Interviewer: The target is the HMA domain of mercuric reductase from Shewanella putrefaciens: MILLSIEGMTCPSCVAHVKEALDAIEGVNKVEISYENARATITTNGGVSVTVLIGAIEALGYIAK

The starting antibody Fv, numbered sequentially along each chain, is: VH: QVQLVQSGAEVKKPGASVKVSCKASGYTLTDYAMHWVRQAPGQGLEWMGYIIPKEGAIKYNEKFKGKATMTSDTSASTAYMELSSLRSDDTAVYYCARATPDSQGIADYWGQGTTVTVSS VL: DIVMTQSPSTLSASVGDRVTITCKASQSVFKYLAWYQQKPGKAPKLLISDKNKLQSGVPSRFSGSGSGTEFTLTISSLQPDDFATYFCQQEYAIYLTFGQGTKLEIK

The predicted pose of the binder on its target:
């Protein structure tokens, strides 16, 4: 389970874009986005690096840590 | 009614800097992302970056990193974009544009544009 | 980064014509595609969001279609007021990536 903070989500409907991007990554099993807590909780098969997950979020223009 | 009013046209020499203002009215500046977009003469629209005042989040297009500095003053309901070390190819119209309530990835309200001319 | 490519770059047509402008994305943007109109000396105006959702005050002769990587803007009966440059823009990412523009010239 990987926790990432996400800056730049100014509307709740933007959650769908982040979820769609992370769900597309091979090895990602579950994605939960909390707009209120500015956080993604990502469950993987263990073969997905944090760098890949951050890269996917930042490719949409958000800031992930 | 949402309105974005930008500062007036500027003529600058190479090496100078310029700070463009974008005064927002009809909404709370901190609630929405503000984009900056430029358009060189006869050219298309080029995204420069965004600022989200509430979160302090700023993202620059890599092309403009080090060239542009985006800030805001929430008490004045104003966003700013400063361009440093101006060159002739910085000549363009610069727009501020507010993200829509439904999508941060589109803009429904635009400033009137600020023409920056850089000439020797 | 997502790249948006428009065709044609310039289109000449007569009043009353049906015109179509195409926009291609370098990767799927699902339904998240906007169209803007820009007249000389003016800021861009948002016409269509979510590929086919007309903005308030936009005439019904404008329509959008497509999905994924290929989208079209259609003007069913060209009017003199439609002389402008049209840009597509992906809405999927929050950075504004525009097509290079299509200049519509009315004969």
């Amino acid at each position: 389970m990987i926790l990432l903070s996400i800056e730049g989500m100014t509307c709740p409907s933007c959650v769908a874009h982040v979820k769609e991007a992370l769900d597309a990554i091979e090895g990602v099993n579950k994605v939960e986005i909390s707009y209120e807590n500015a956080r993604a909780t990502i469950t993987t098969n263990g073969g997905v690096s944090v760098t890949v997950l951050i890269g996917a979020i930042e490719a949409l223009g958000y800031i992930a840590k | 009614q949402v309105q974005l009013v930008q500062s007036g046209a500027e003529v600058k020499k190479p090496g100078a800097s310029v700070k463009v203002s974008c005064k927002a009215s009809g909404y709370t500046l901190t609630d929405y992302a503000m984009h900056w977009v430029r358009q060189a003469p006869g050219q298309g629209l080029e995204w420069m970056g965004y600022i989200i005042p509430k979160e302090g989040a700023i993202k620059y297009n890599e092309k403009f990193k080090g060239k542009a500095t985006m800030t805001s003053d929430t008490s004045a309901s104003t966003a700013y974009m400063e361009l440093s070390s101006l060159r002739s190819d910085d000549t363009a119209v610069y727009y501020c544009a507010r993200a829509t309530p439904d999508s941060q990835g589109i803009a429904d309200y635009w400033g009137q544009g600020t023409t920056v001319t850089v000439s020797s | 980064d997502i790249v948006m490519t428009q065709s044609p770059s310039t289109l000449s047509a007569s009043v009353g014509d049906r015109v179509t402008i195409t926009c291609k994305a370098s990767q799927s943007v699902f339904k998240y595609l906007a169209w803007y109109q820009q007249k000389p000396g003016k800021a861009p105006k948002l016409l269509i969001s979510d590929k086919n959702k007309l903005q308030s005050g936009v005439p019904s002769r404008f329509s959008g279609s497509g999905s994924g990587t290929e989208f079209t803007l259609t003007i069913s009966s060209l009017q003199p007021d439609d002389f402008a440059t049209y840009f597509c823009q992906q809405e999927y990412a929050i950075y504004l990536t525009f097509g290079q523009g299509t200049k519509l010239e009315i004969k």

Designer: Every structure and binding outcome here is computed rather than measured.

Interviewer: Take light-chain (L:) isoleucine 94 to threonine. The isoleucine rests against the target's Gly61 and Tyr62 and shares a backbone hydrogen bond with its Leu60. Does this make the binder stickier?

Designer: No, it is predicted to be about equally sticky, so isoleucine stays. Threonine keeps the backbone bond and the Tyr62 contact, and adds hydrogen bonds to the Leu60 and Gly61 backbones. These may merely offset lost packing on Gly61.

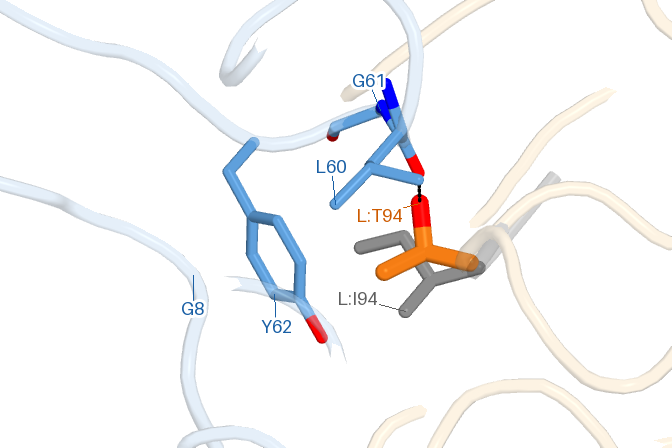
L: isoleucine 94 (gray) to threonine (orange), with target Gly8, Leu60, Gly61 and Tyr62 in blue. Only one of the repeated predictions is pictured each time, with dashes for its possible hydrogen bonds; the discussion ignores those that don't recur across predictions.

Interviewer: L:Tyr92 lies against target His17 and Leu60, its backbone hydrogen-bonded to His17. True or false: tyrosine 92 to leucine boosts affinity.

Designer: True, predicted affinity rises sharply, and this becomes the working design. Leucine keeps those contacts, L:Phe30 gains target Ala21 and Ala24, and the L:Glu91 backbone bonds to His17, although heavy-chain (H:) Glu55 loses its bond to target Gly8. The smaller side chain may let the light chain settle closer to the helix.

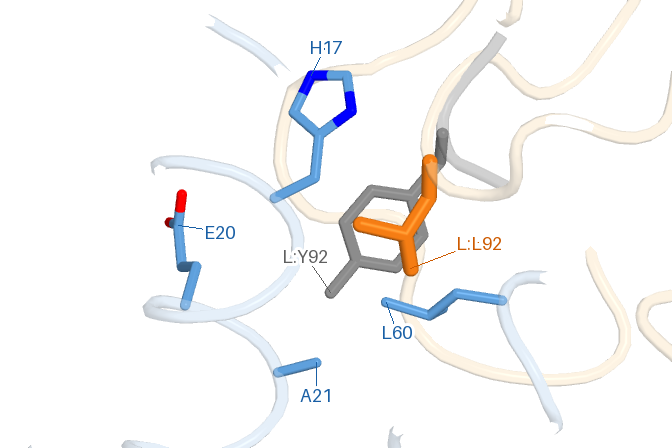
L: tyrosine 92 to leucine, with target His17, Glu20, Ala21 and Leu60.

Interviewer: H:Tyr50 now only grazes target Gly61. Does tyrosine 50 to glutamate lose or gain affinity?

Designer: Neither, in the predictions, so tyrosine stays. Glutamate finds no lasting contact, and L:Tyr95 slips off target Leu60. Position 50 apparently contributes little now.

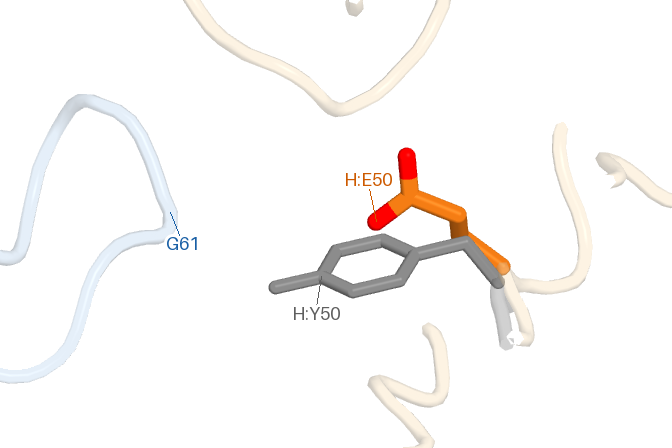
H: tyrosine 50 to glutamate, with target Gly61.

Interviewer: Consider H: tyrosine 50 to phenylalanine with H: glutamate 55 to isoleucine. The tyrosine skims target Gly61, the glutamate Met9 and Thr10. Does the pair undermine the working design?

Designer: No, it keeps pace in the model but is not adopted. Neither new residue holds a contact, and H:Gln104 loses its packing against target Thr10. These hydrophobic side chains seem to find nothing to cover.

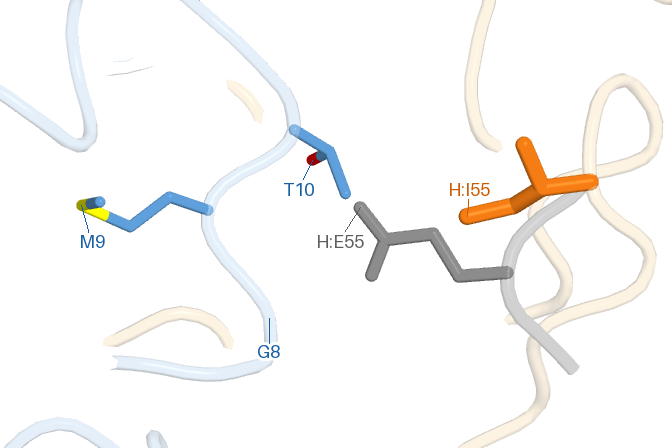
H: glutamate 55 to isoleucine, with target Gly8, Met9 and Thr10.

Interviewer: This candidate combines H: tyrosine 50 to arginine, L: leucine 92 to phenylalanine and L: tyrosine 95 to asparagine. On the target, H:Tyr50 brushes Gly61, L:Leu92 meets His17 and Leu60, and L:Tyr95 covers Leu60 and Gly61 while bonding to Ala59's backbone. Is it stickier?

Designer: No, it is predicted to be less sticky and is dropped. Arginine just reaches target Thr10, phenylalanine picks up Ala21 as L:Phe30 loses it, and asparagine holds nothing. Losing the L:Tyr95 ring is a plausible cause, though no edit is isolated.

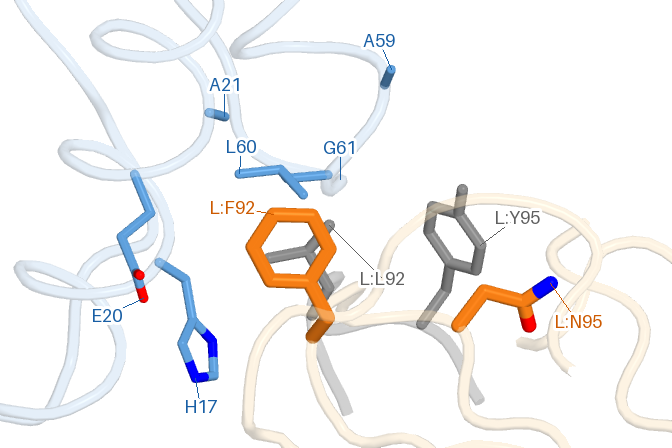
L: leucine 92 to phenylalanine and tyrosine 95 to asparagine, with target His17, Ala21, Ala59, Leu60 and Gly61.

Interviewer: H:Ser103 lightly touches target Cys11, Ser13 and His17, while H:Ala107 has no stable contact. True or false: serine 103 to aspartate with alanine 107 to leucine boosts affinity.

Designer: True, computed affinity goes up, and both carry forward. Aspartate presses against target Ser13, while leucine stays off the target. H:Asp102 gains a backbone-to-backbone bond with Ser13, H:Lys59 trades packing for a bond to Gly61's backbone, and H:Gln104 shifts its packing from Thr10 to Cys11. Together the edits may seat CDR-H3 better.

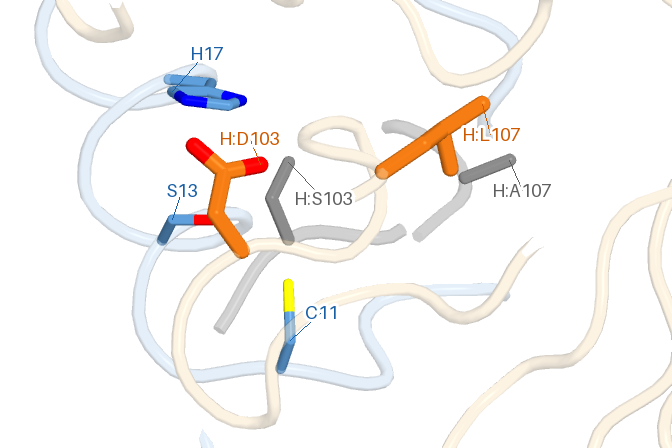
H: serine 103 to aspartate and alanine 107 to leucine, with target Cys11, Ser13 and His17.

Interviewer: L:Phe30 spans target Glu20, Ala21 and Ala24. Does phenylalanine 30 to leucine lose or gain affinity?

Designer: It loses predicted affinity, so phenylalanine stays. Leucine reaches only Glu20, and the newly gained bonds to Ser13 and Gly61 disappear, though H:Gln104 adds one to Ser13. Leucine is probably too short to cover the two alanines.

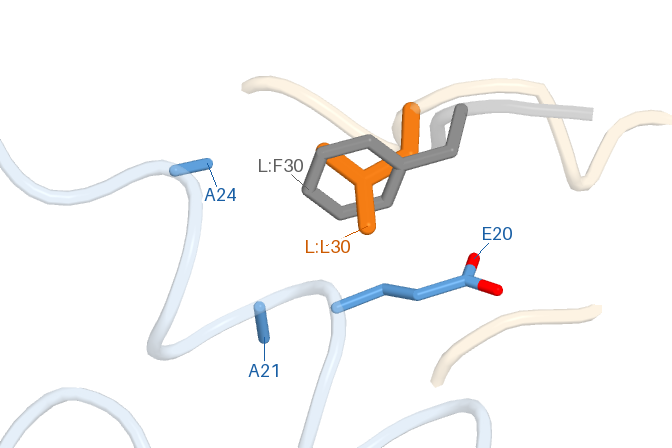
L: phenylalanine 30 to leucine, with target Glu20, Ala21 and Ala24.

Interviewer: Next come H: aspartate 102 to histidine, L: tyrosine 32 to isoleucine and L: leucine 92 to isoleucine. The aspartate's backbone bonds to target Ser13, the tyrosine leans on His17 and bonds to Glu20, and the leucine meets His17 and Leu60. Do they undermine the working design?

Designer: Yes, severely in the model, and they are discarded. No reliable bound arrangement emerges, so contacts cannot explain it. Disturbing two of His17's partners at once may be costly.

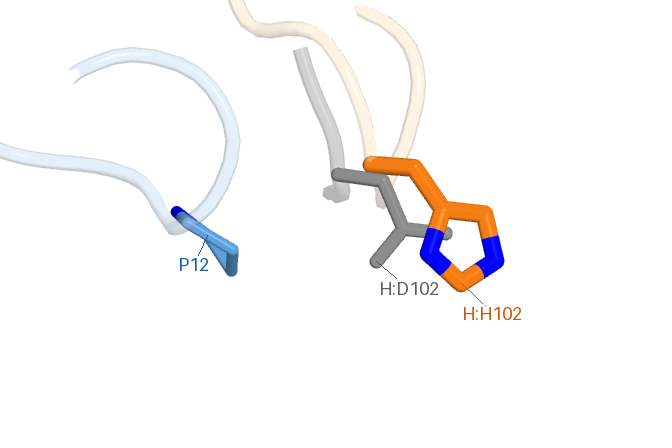
H: aspartate 102 to histidine, overlaid on the earlier design's pose, with target Pro12.

Interviewer: Does L: phenylalanine 30 to serine, replacing the ring over target Glu20, Ala21 and Ala24, make the binder stickier?

Designer: No, it is predicted to be far less sticky, and the ring stays. Serine hardly reaches even Glu20. Small and polar, it likely leaves this helix face uncovered.

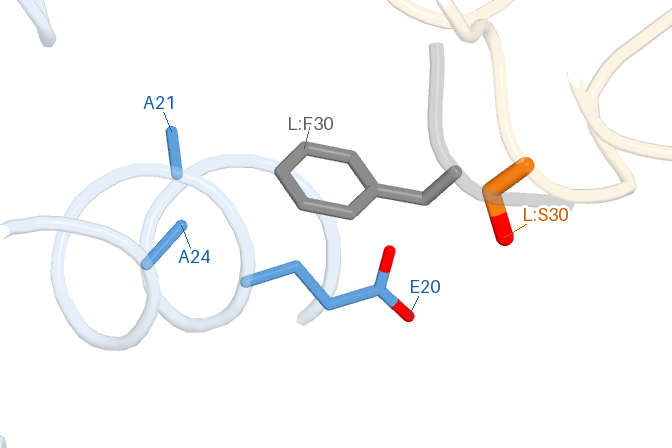
L: phenylalanine 30 to serine, with target Glu20, Ala21 and Ala24.

Interviewer: H:Glu55 grazes target Thr10, L:Tyr32 engages His17 and Glu20, and L:Ala93 sits against Leu60. True or false: glutamate 55 to arginine, tyrosine 32 to alanine and alanine 93 to glutamate together boost affinity.

Designer: False; predicted affinity falls steeply, and none is kept. The model cannot place this candidate with confidence. Stripping a ring from His17 and putting a charge beside Leu60 could each hurt.

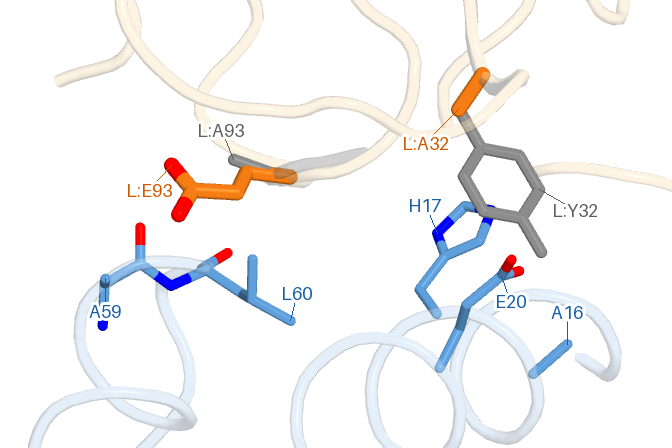
L: tyrosine 32 to alanine and alanine 93 to glutamate, overlaid on the earlier design's pose, with target His17, Glu20, Ala59 and Leu60.

Interviewer: Does L: alanine 93 to valine alone, at that contact with target Leu60, lose or gain affinity?

Designer: It loses a great deal of predicted affinity, so alanine stays. With no dependable pose the reason is uncertain, but the space beside Leu60 may be too tight for a branched side chain, even a hydrophobic one.

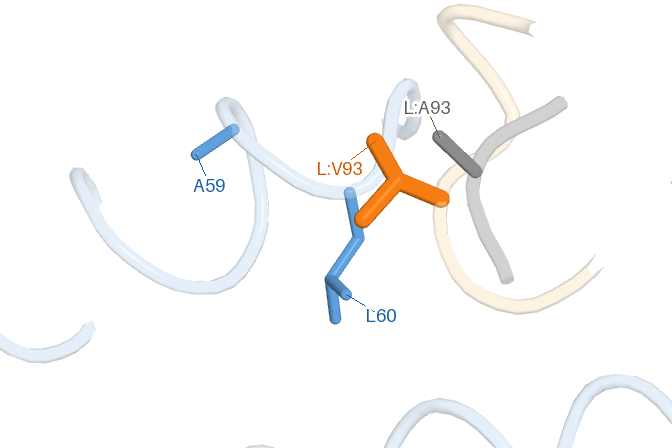
L: alanine 93 to valine, with target Ala59 and Leu60.

Interviewer: H:Glu55 makes only glancing contact with target Thr10. Does glutamate 55 to threonine undermine the working design?

Designer: No, it keeps pace in the predictions, and glutamate remains. Threonine forms no persistent contact, which suggests a tolerant position at the rim.

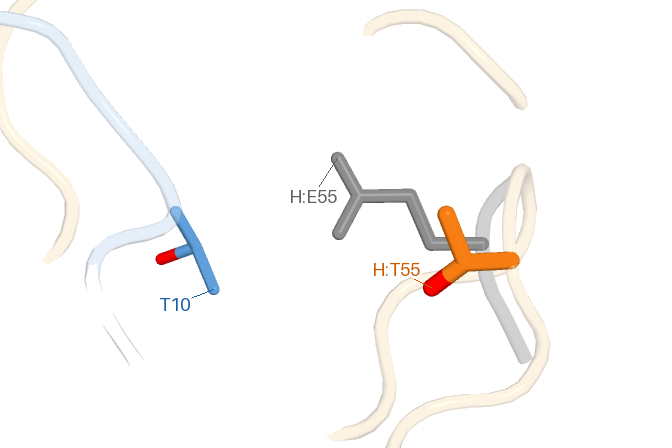
H: glutamate 55 to threonine, with target Thr10.

Interviewer: L: phenylalanine 30 to arginine puts a positive charge where the ring meets target Glu20, Ala21 and Ala24. Is that stickier?

Designer: No, it is modelled as far less sticky and is set aside. There is no trustworthy pose to show a salt bridge with Glu20. Taken with leucine and serine, this suggests the site prefers a broad nonpolar ring.

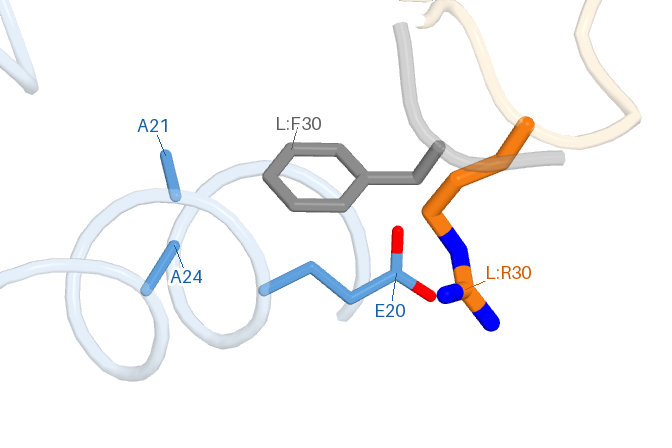
L: phenylalanine 30 to arginine, with target Glu20, Ala21 and Ala24.

Interviewer: H:Pro101 skims target Cys11 and Pro12, while L:Tyr32 rests on His17 and bonds to Glu20. True or false: proline 101 to glutamate with tyrosine 32 to tryptophan boosts affinity.

Designer: True, predicted affinity goes up, making this the working design. Tryptophan keeps both contacts and adds target Ala16, glutamate only brushes Pro12, and H:Asp103 gains a hydrogen bond to His17. The wider ring may help, or removing proline may let the loop adjust.

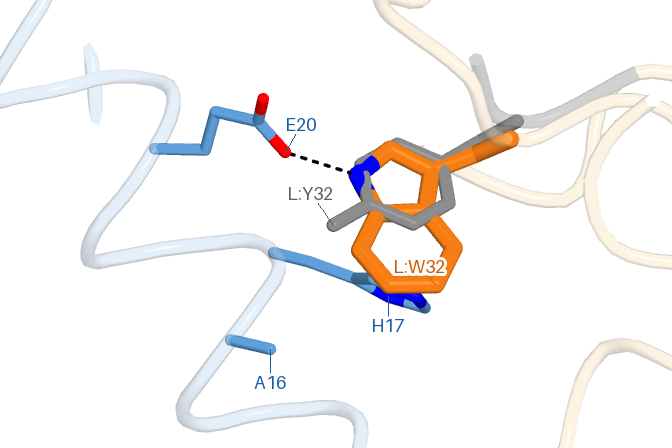
L: tyrosine 32 to tryptophan, with target Ala16, His17 and Glu20.

Interviewer: H:Ala99 and H:Gly105 have no lasting target contacts, while L:Trp32 meets Ala16, His17 and Glu20. Does a candidate with alanine 99 to glycine, glycine 105 to asparagine and tryptophan 32 to tyrosine lose or gain affinity?

Designer: It gains predicted affinity, and all three are kept. Tyrosine lies against target His17 and Glu20, still bonding to Glu20, while asparagine grazes His17 and glycine holds no contact. H:Asp102 adds a side-chain bond to Ser13 and H:Glu55 settles onto Thr10, though L:Leu92 loses its backbone bond to His17. A reshaped CDR-H3 may be responsible, but the edits cannot be separated.

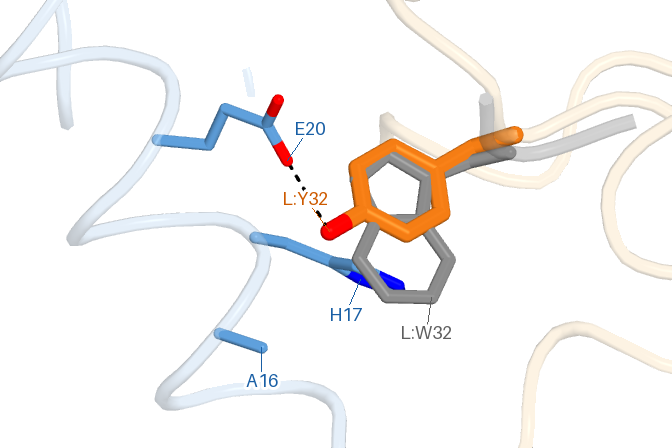
L: tryptophan 32 to tyrosine, with target Ala16, His17 and Glu20.

Interviewer: Which design is best overall?

Designer: That last candidate, which has a confidently modelled interface and is predicted to bind far better than the start. It carries L:Leu92, H:Gly99, H:Glu101, H:Asp103, H:Asn105 and H:Leu107: VH: QVQLVQSGAEVKKPGASVKVSCKASGYTLTDYAMHWVRQAPGQGLEWMGYIIPKEGAIKYNEKFKGKATMTSDTSASTAYMELSSLRSDDTAVYYCARGTEDDQNILDYWGQGTTVTVSS VL: DIVMTQSPSTLSASVGDRVTITCKASQSVFKYLAWYQQKPGKAPKLLISDKNKLQSGVPSRFSGSGSGTEFTLTISSLQPDDFATYFCQQELAIYLTFGQGTKLEIK

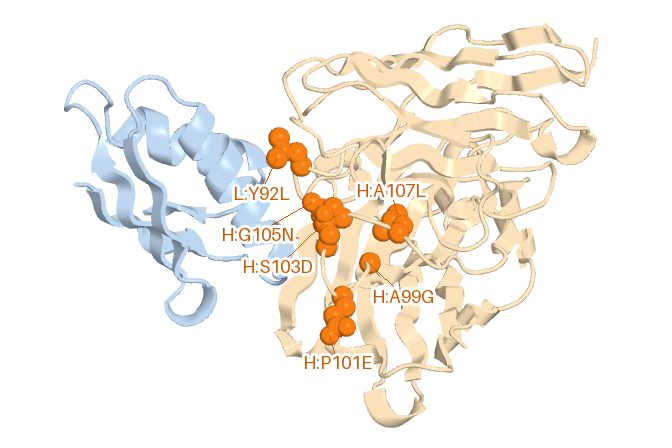
The final complex, with the target pale blue, the binder pale orange and side chains that differ from the start as orange spheres.

Interviewer: What does this target want from a binder?

Designer: The predictions favor a light chain fitted closely to the target's helices. That means an aromatic L:Phe30 over Glu20, Ala21 and Ala24, leucine rather than tyrosine at L:92 against His17 and Leu60, and a small L:Ala93 beside Leu60. At L:32, tyrosine or tryptophan covers His17 and hydrogen-bonds to Glu20, while L:Ile94 and L:Tyr95 hold the stretch from Leu60 to Tyr62.

In the heavy chain they favor polar CDR-H3 residues, with H:Asp102 bonding to target Ser13, H:Asp103 to His17 and H:Gln104 to Thr10, while H:50 and H:55 tolerate several substitutions. They disfavor leucine, serine or arginine at L:30 and added bulk at L:93. Removing the rings at L:32 or L:95 also looks risky, though that evidence comes only from combined edits.